# Side-chain substitutions in a minibinder for a biotin carboxyl carrier protein

The target is the biotin carboxyl carrier protein of acetyl-CoA carboxylase from the PVC group of bacteria.

Target sequence: MKKNDLSVFEIEKDGFRLKLQKDPATQSAAATSPAGSSPSQTETTISETAPSTPQSVESLLLREIVSPMVGTFYRSGSPDGPPFVDVGKTVTEDTVVCIIEAMKVMNEIKAETGGVIAEVVAENGKPVQFGQVLFRVR

Starting binder sequence: SFFFRYYRRYFRRLSFREMRRLSREFEGNYEALREFMRELVEEYREELGEEAQEYWDEFEEEGEAGAIAVFQNFHFFVRQRLQ

Here is the predicted structure of the unmutated complex.
């Protein structure tokens, strides 16, 4: 009963089966009901001007530039230099928008989308996480 | 497993979303991440030399608490240098 399909064969099957078990729960597919439920944006805020600036509605419609790494966010390439971008600047996919510093290396971050900077979300000199929103683009 | 071999093989070209998915698989599983990172550093040491070793040294220094962050930063570094 030697070869009996033992360690080698079962190991490969286990690897294969582990992949399959990660896919059995397709419950996320069951949550596709709310297809037409993004209407609140069309409902211009009404209560006059009581709330000074309802920027949160506009922010929900915008594309986001997120951090591809963890480090410290800087808006400029030098301590006293001008920021790479500010609100109203037109960017393209290759436009440098900020620096993320990690391990003493200054990493230039590209927008990777085109449009106009609508908001600078991250704070200069503050830590950012992977996937943290840095800018919003109209 | 096939999942991790796929991500290791295509590591240098993983999208942001793929890297996020991979990072989530390592949450709470430091030993798996450590082994995966070790294999990557060995593989990329040939192309990147001392810089790949620096990421391994940082990974070891940060320990479990900082491991995912160093791993994510290594991915960014590899993409930048080997695109």
């Amino acid at each position: 009963m030697k070869k009996n399909d033992l360690s080698v064969f079962e190991i490969e099957k286990d690897g294969f089966r582990l992949k399959l078990q990660k896919d059995p729960a397709t419950q996320s597919a069951a949550a596709t009901s709310p297809a037409g439920s993004s209407p609140s944006q069309t409902e211009t805020t009404i209560s006059e001007t009581a709330p000074s600036t309802p920027q949160s509605v506009e922010s929900l419609l915008l594309r986001e530039i997120v951090s591809p790494m963890v480090g410290t966010f800087y808006r400029s390439g030098s301590p006293d230099g001008p920021p790479f971008v500010d609100v109203g600047k037109t960017v393209t996919e290759d436009t440098v928008v900020c620096i993320i510093e990690a391990m003493k290396v200054m990493n230039e971050i590209k927008a990777e989308t085109g449009g106009v900077i609508a908001e600078v979300v991250a704070e200069n000199g503050k830590p950012v996480q992977f996937g943290q929103v840095l800018f919003r683009v109209r | 497993s096939f999942f991790f071999r796929y991500y290791r093989r295509y590591f240098r070209r993983l999208s942001f979303r793929e890297m996020r998915r991979l990072s989530r698989e390592f949450e709470g599983n430091y030993e798996a991440l450590r082994e995966f990172m070790r294999e990557l550093v060995e593989e990329y040491r040939e192309e990147l030399g001392e810089e790949a070793q620096e990421y391994w040294d940082e990974f070891e220094e940060e320990g479990e608490a900082g491991a995912i962050a160093v791993f994510q930063n290594f991915h960014f570094f590899v993409r930048q240098r080997l695109q």

All structures and changes in binding are computed rather than measured, and reflect how a structure prediction rates each variant's interface.

## Binder helix 2 and the margins of the interface

The first variant carries p.Arg20Leu in helix 2 of the binder, and it ranks lower than the starting design. Arg20 lies against Phe130, in a target loop, whereas Leu20 only grazes that ring and the binder shifts. Leucine is more hydrophobic, but arginine reaches farther, which may matter in this arrangement. The starting design remains the parent, the best design so far and the basis of the next variant.

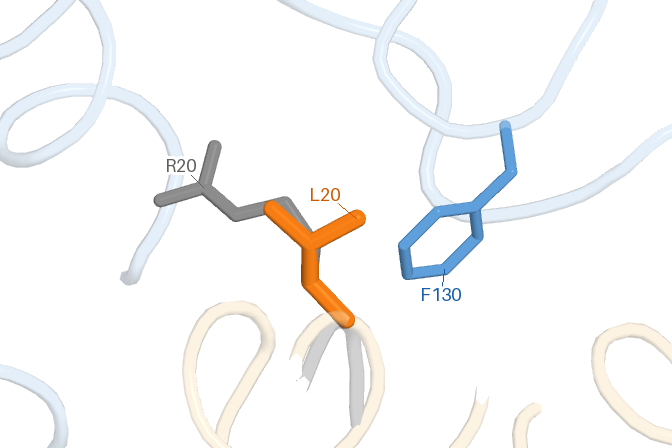
Binder substitution p.Arg20Leu beside target Phe130, with the old side chain in gray, the new one in orange and the target in blue. The close-ups each come from a single predicted structure, whose polar contacts are dashed; the discussion ignores those that don't recur across predictions.

With p.Phe4Met in binder helix 1, predicted affinity increases. Neither the rigid phenylalanine nor the flexible methionine keeps a steady contact with the target. The binder settles into a different pose, but the contacts do not explain the gain. This variant becomes the parent.

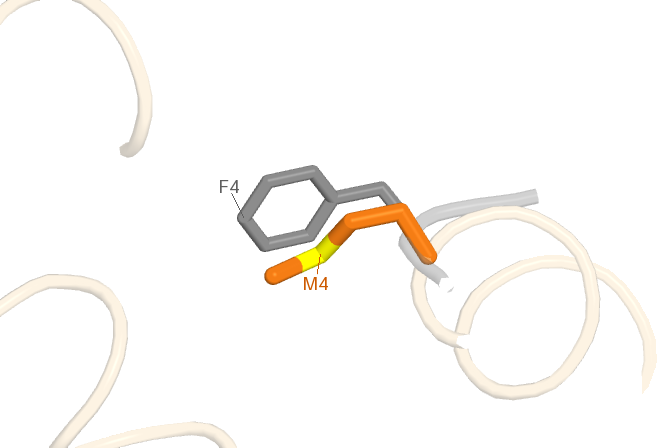
Binder substitution p.Phe4Met, with no target residue near enough to draw.

In binder helix 4, p.Glu54Ala leaves the ranking about where it was. Glutamate and alanine both just brush Met103 in a target loop, so the carboxylate and the extra length appear to contribute little. The parent keeps Glu54.

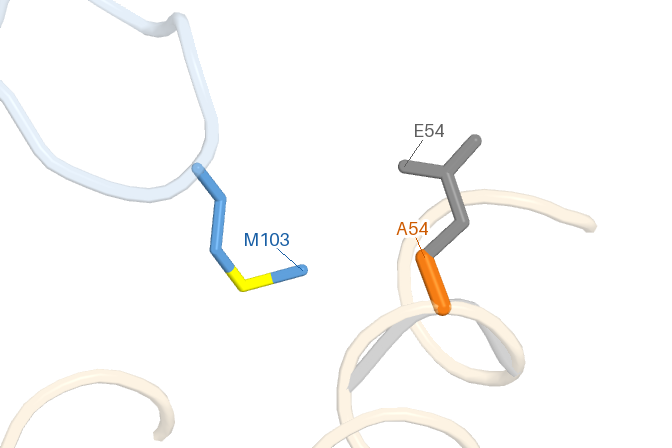
Binder substitution p.Glu54Ala beside target Met103.

The substitution p.Phe16Leu, in binder helix 2, has little effect on predicted affinity. Phe16 rests on target Val66, in a strand, and on the loop residues Phe130 and Gly131. After a shift in pose, Leu16 retains target Phe130 and meets Pro68 in place of the other two. One set of nonpolar contacts seems to compensate for the other, and the parent is unchanged.

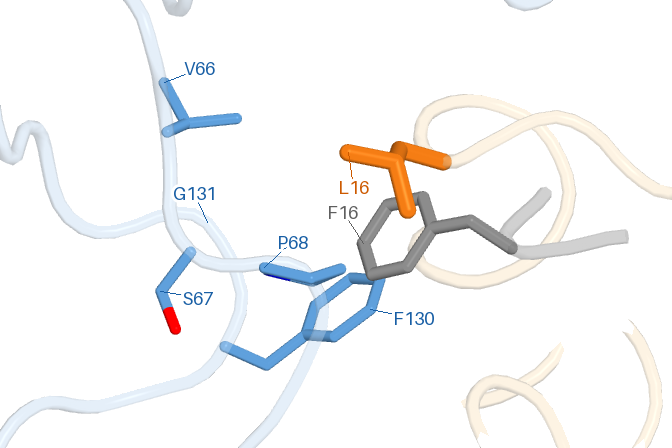
Binder substitution p.Phe16Leu among target Val66, Ser67, Pro68, Phe130 and Gly131.

A variant combining p.Arg13Phe, p.Phe16Leu and p.Gln72Asn ranks far lower. In the parent, Arg13 of helix 1 has no lasting target contact, while Phe16 and Gln72, the latter in helix 5, both lean on target Phe130. The variant cannot be placed reliably, so its contacts are unknown. Asparagine is one methylene shorter than glutamine and might fall short of the ring, but that effect is not isolated. Since Leu16 alone is tolerated, the loss probably involves the other substitutions or the combination. None is kept.

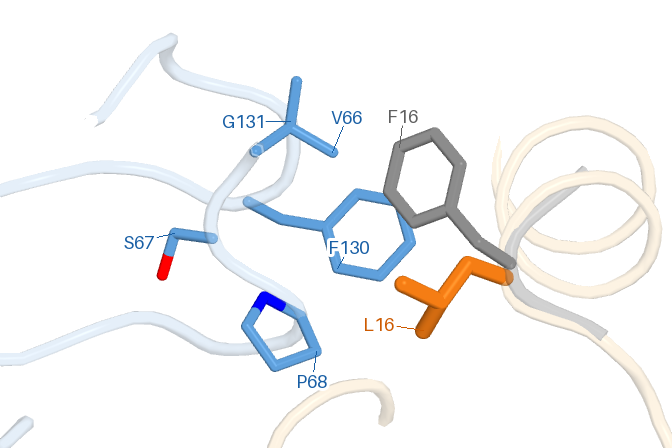
Binder substitution p.Phe16Leu, with the variant overlaid on the parent's pose, near target Val66, Pro68, Phe130 and Gly131.

Changing binder position 13 alone, with p.Arg13Val, gives about the same predicted affinity as the parent. The pose moves, but neither side chain holds on to the target. The positive charge therefore looks dispensable, although tolerance of valine says little about the bulkier phenylalanine. Arg13 stays.

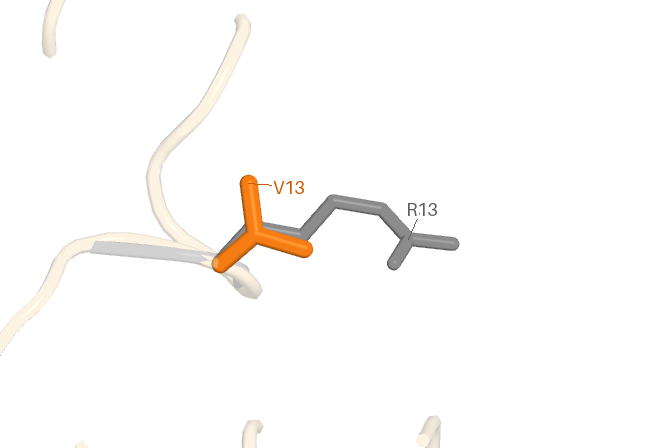
Binder substitution p.Arg13Val, with no target residue within drawing distance.

## The nonpolar contact surface and binder helix 1

When p.Arg13Ile, p.Ser15Phe and p.Ala69Tyr are made together, predicted affinity decreases sharply. The parent's Arg13 and its loop residue Ser15 have no steady partners on the target, but Ala69 in helix 5 sits against Val70 in a target loop. Alanine lets a helix approach a surface closely, and a tyrosine ring might obstruct that approach. This remains a guess, because three residues change and no trustworthy pose emerges. The parent is retained.

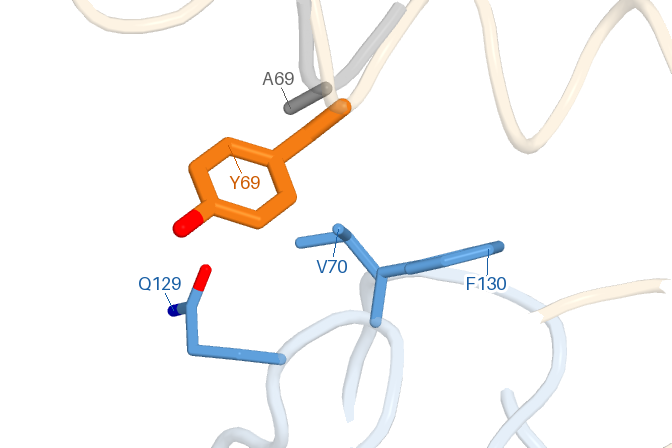
Binder substitution p.Ala69Tyr, overlaid on the parent's pose, near target Val70, Gln129 and Phe130.

The variant with p.Tyr10Arg, in binder helix 1, ranks higher. An aromatic side chain gives way to a positively charged one and the binder repositions, yet neither residue engages the target consistently. Any benefit is presumably indirect. Arg10 joins Met4 in the new parent.

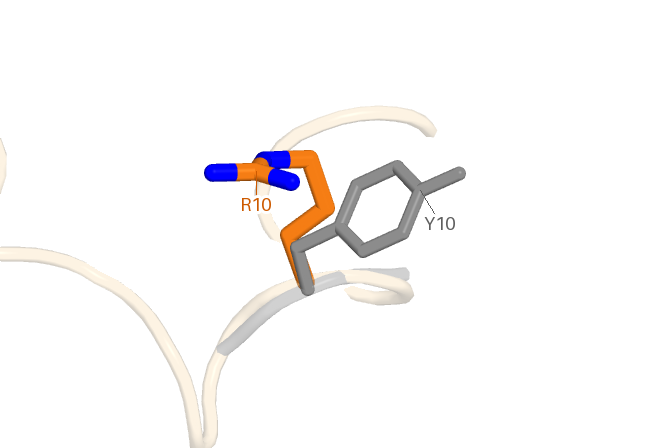
Binder substitution p.Tyr10Arg, with no target residue close enough to show.

Back in binder helix 2, p.Phe16Asp brings a large decrease in predicted affinity. Phenylalanine covers target Val66, Phe130 and Gly131, while aspartate, in a shifted pose, keeps only Phe130. The comparison with leucine is instructive: this position can do without an aromatic ring, but apparently needs a hydrophobic side chain. A short carboxylate covers less surface and is costly to remove from water without a polar partner. The parent keeps Phe16.

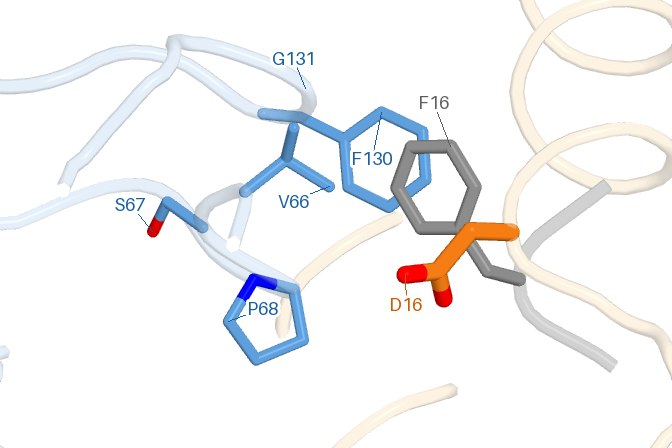
Binder substitution p.Phe16Asp among target Val66, Ser67, Pro68, Phe130 and Gly131.

The next variant joins p.Phe2Tyr and p.Phe3Leu in binder helix 1 with p.Asn73Ile in helix 5, and it ranks much lower. In the parent, Phe2 skims target Asp5, and Phe3 lies on target Val8 and Phe9. Binder Asn73 fits against target Met69 and Val70 and forms a hydrogen bond to the backbone of the latter. An isoleucine side chain cannot make that bond, which is a plausible cause of the loss. However, the variant's placement is uncertain, and the helix 1 substitutions may contribute. All three are discarded.

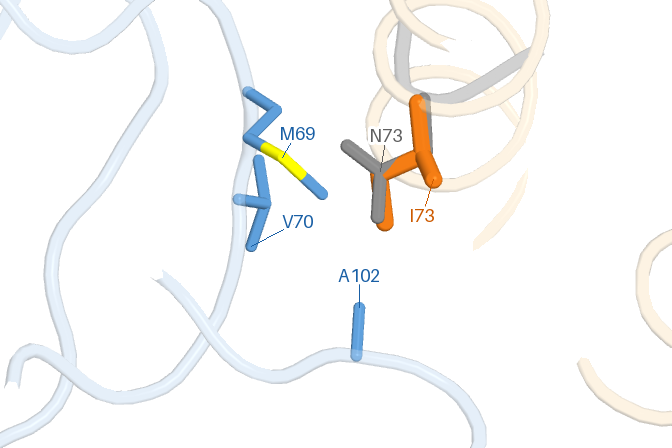
Binder substitution p.Asn73Ile, overlaid on the parent's pose, near target Met69, Val70 and Ala102.

## The binder's amino terminus and periphery

At the binder's first residue, p.Ser1Phe makes no appreciable difference to the ranking. Serine lightly touches target Asp5, and phenylalanine finds no steady partner once the pose shifts. The added hydrophobic surface seems to go unused, and Ser1 is retained.

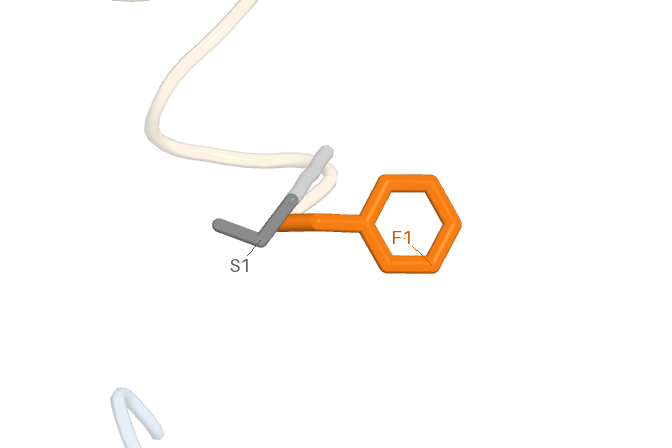
Binder substitution p.Ser1Phe, with no target residue near enough to draw.

One residue along, in helix 1, p.Phe2His increases predicted affinity. The faint contact between binder Phe2 and target Asp5 disappears as the binder moves, and the smaller, more polar histidine gains no regular contact in exchange. The model thus gives no grounds for invoking a histidine–aspartate interaction, and the gain is unexplained. His2 is carried forward.

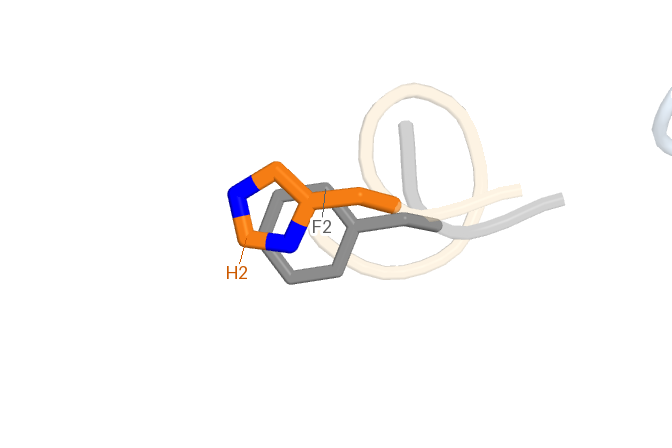
Binder substitution p.Phe2His, with no target residue within drawing distance.

A variant bearing p.Glu47Ile in binder helix 3 ranks roughly level with the parent. The pose changes, but both the charged and the branched nonpolar side chain lack steady target contacts, which may be why the exchange matters so little. The parent keeps Glu47.

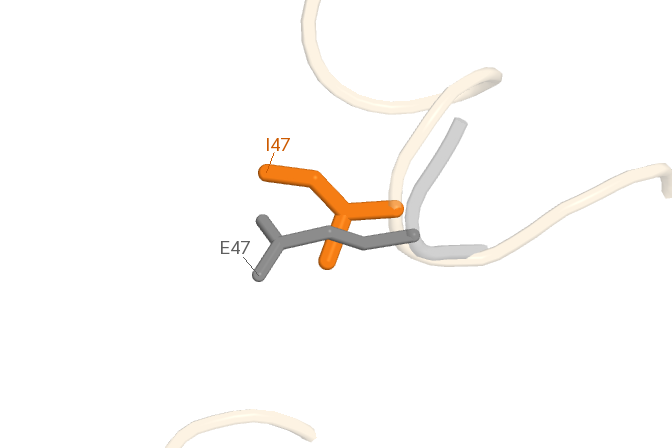
Binder substitution p.Glu47Ile, with no target residue close enough to show.

## The target loops bearing Phe130 and Val70

With p.Tyr6Arg in binder helix 1 and both p.Phe16Leu and p.Arg24Tyr in helix 2, predicted affinity increases. Positions 6 and 24 have no persistent target contact before or after. Leu16 again exchanges target Val66 and Gly131 for Pro68 while holding Phe130, and in the shifted pose binder Arg20 loses its close fit against Phe130. Leu16 alone is neutral in an earlier parent, so the gain may come from the other substitutions or from their combined effect in this background. No single one can be credited, and all three enter the parent.

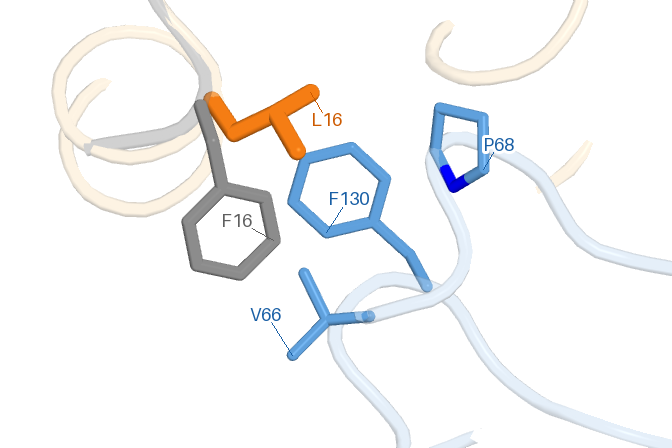
Binder substitution p.Phe16Leu beside target Val66, Pro68 and Phe130.

In this parent, p.Arg20Ala leaves predicted affinity essentially unchanged. Binder Arg20 now only grazes target Phe130 and Gly131, and alanine still brushes Phe130 after the binder shifts. The contrast with p.Arg20Leu suggests that the long side chain matters only while it lies firmly against the ring, so a residue's value can depend on the rest of the design. Arg20 stays.

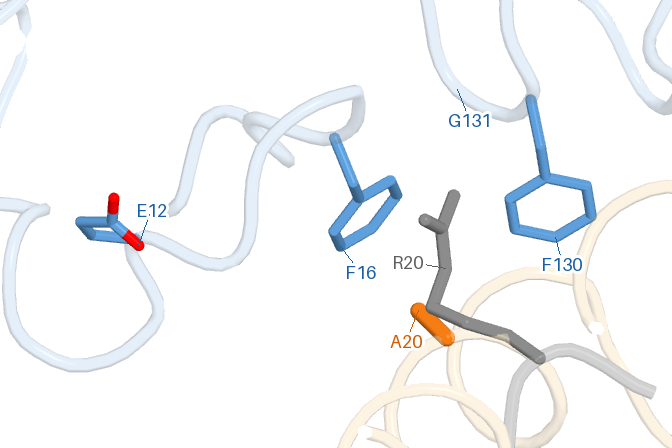
Binder substitution p.Arg20Ala near the target's Glu12, Phe16, Phe130 and Gly131.

In binder helix 5, p.Asn73Tyr yields a variant that ranks lower. Tyrosine keeps target Met69, reaches Ala102, Met103 and Asn107, and hydrogen bonds to Asn107, but it gives up both the packing and the backbone hydrogen bond at target Val70. As the pose changes, binder Arg20 regains target Phe130, and the binder's own Val70 meets target Met103 while binder Tyr55 loses it. The new contacts apparently fail to make up for those lost, perhaps because the large ring displaces a well-seated helix. The parent keeps Asn73.

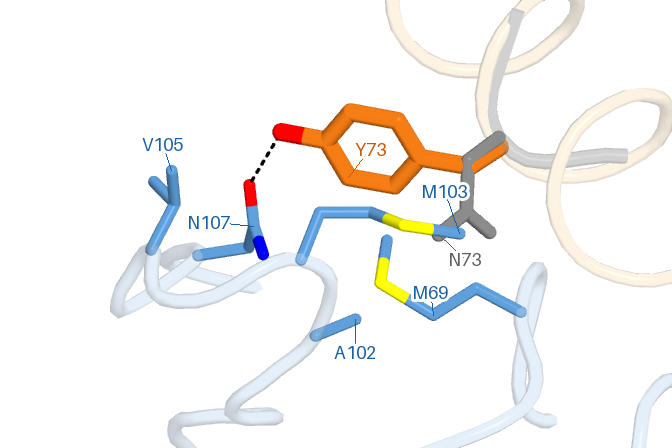
Binder substitution p.Asn73Tyr among target Met69, Ala102, Met103, Val105 and Asn107.

For p.Val70Ile, in the same binder helix, the ranking is much the same as the parent's. Isoleucine adds one carbon and preserves the branched, nonpolar character of valine. The pose shifts, but neither residue makes sustained contact with the target, and the substitution is not kept.

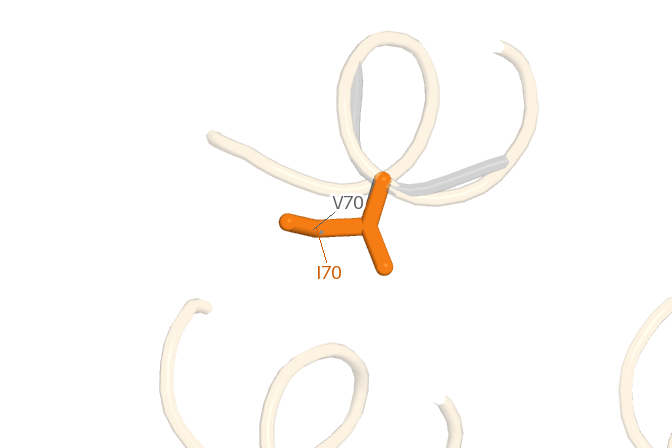
Binder substitution p.Val70Ile, with no target residue near enough to draw.

## The interface as a whole

The best design carries p.Phe2His, p.Phe4Met, p.Tyr6Arg, p.Tyr10Arg, p.Phe16Leu and p.Arg24Tyr. It ranks far higher than the starting design, and its interface is predicted with confidence.

Final binder sequence: SHFMRRYRRRFRRLSLREMRRLSYEFEGNYEALREFMRELVEEYREELGEEAQEYWDEFEEEGEAGAIAVFQNFHFFVRQRLQ

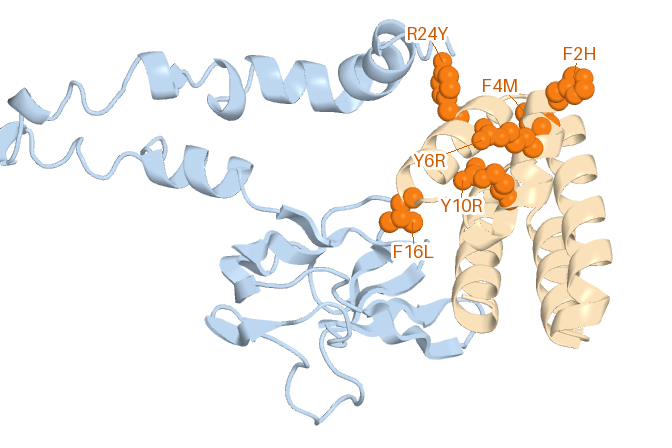
The final complex, with the target in pale blue, the binder in pale orange and side chains that differ from the start as orange spheres.

The predictions favor a binder that covers the target's nonpolar side chains with helices 2, 4 and 5. Binder Leu16, Met19 and Gln72 gather around target Phe130, and binder Tyr55 and Glu58 rest on target Met103. Binder Ala69 and Asn73 meet target Val70, while binder Phe76 spans target Pro68, Met69, Asn107 and Ile109. Binder Arg79 adds a salt bridge to target Glu112. Positions 19, 55, 58, 76 and 79 are never varied, so the case for their side chains rests on modelled contacts alone.

Away from these contacts, every gain includes the replacement of a phenylalanine or tyrosine in binder helix 1. The predictions favor His2, Met4 and Arg10 individually, for reasons the contacts do not reveal, and support Arg6 and Tyr24 only as part of a combination.

Within the interface, they favor a hydrophobic residue at binder position 16, either leucine or phenylalanine, and a compact asparagine at position 73 that can hydrogen bond to the target backbone. They argue against aspartate at 16 and tyrosine at 73. More tentatively, since the evidence comes from combined substitutions, they favor keeping Ala69 small, preserving the reach of Gln72 and avoiding a nonpolar replacement for Asn73.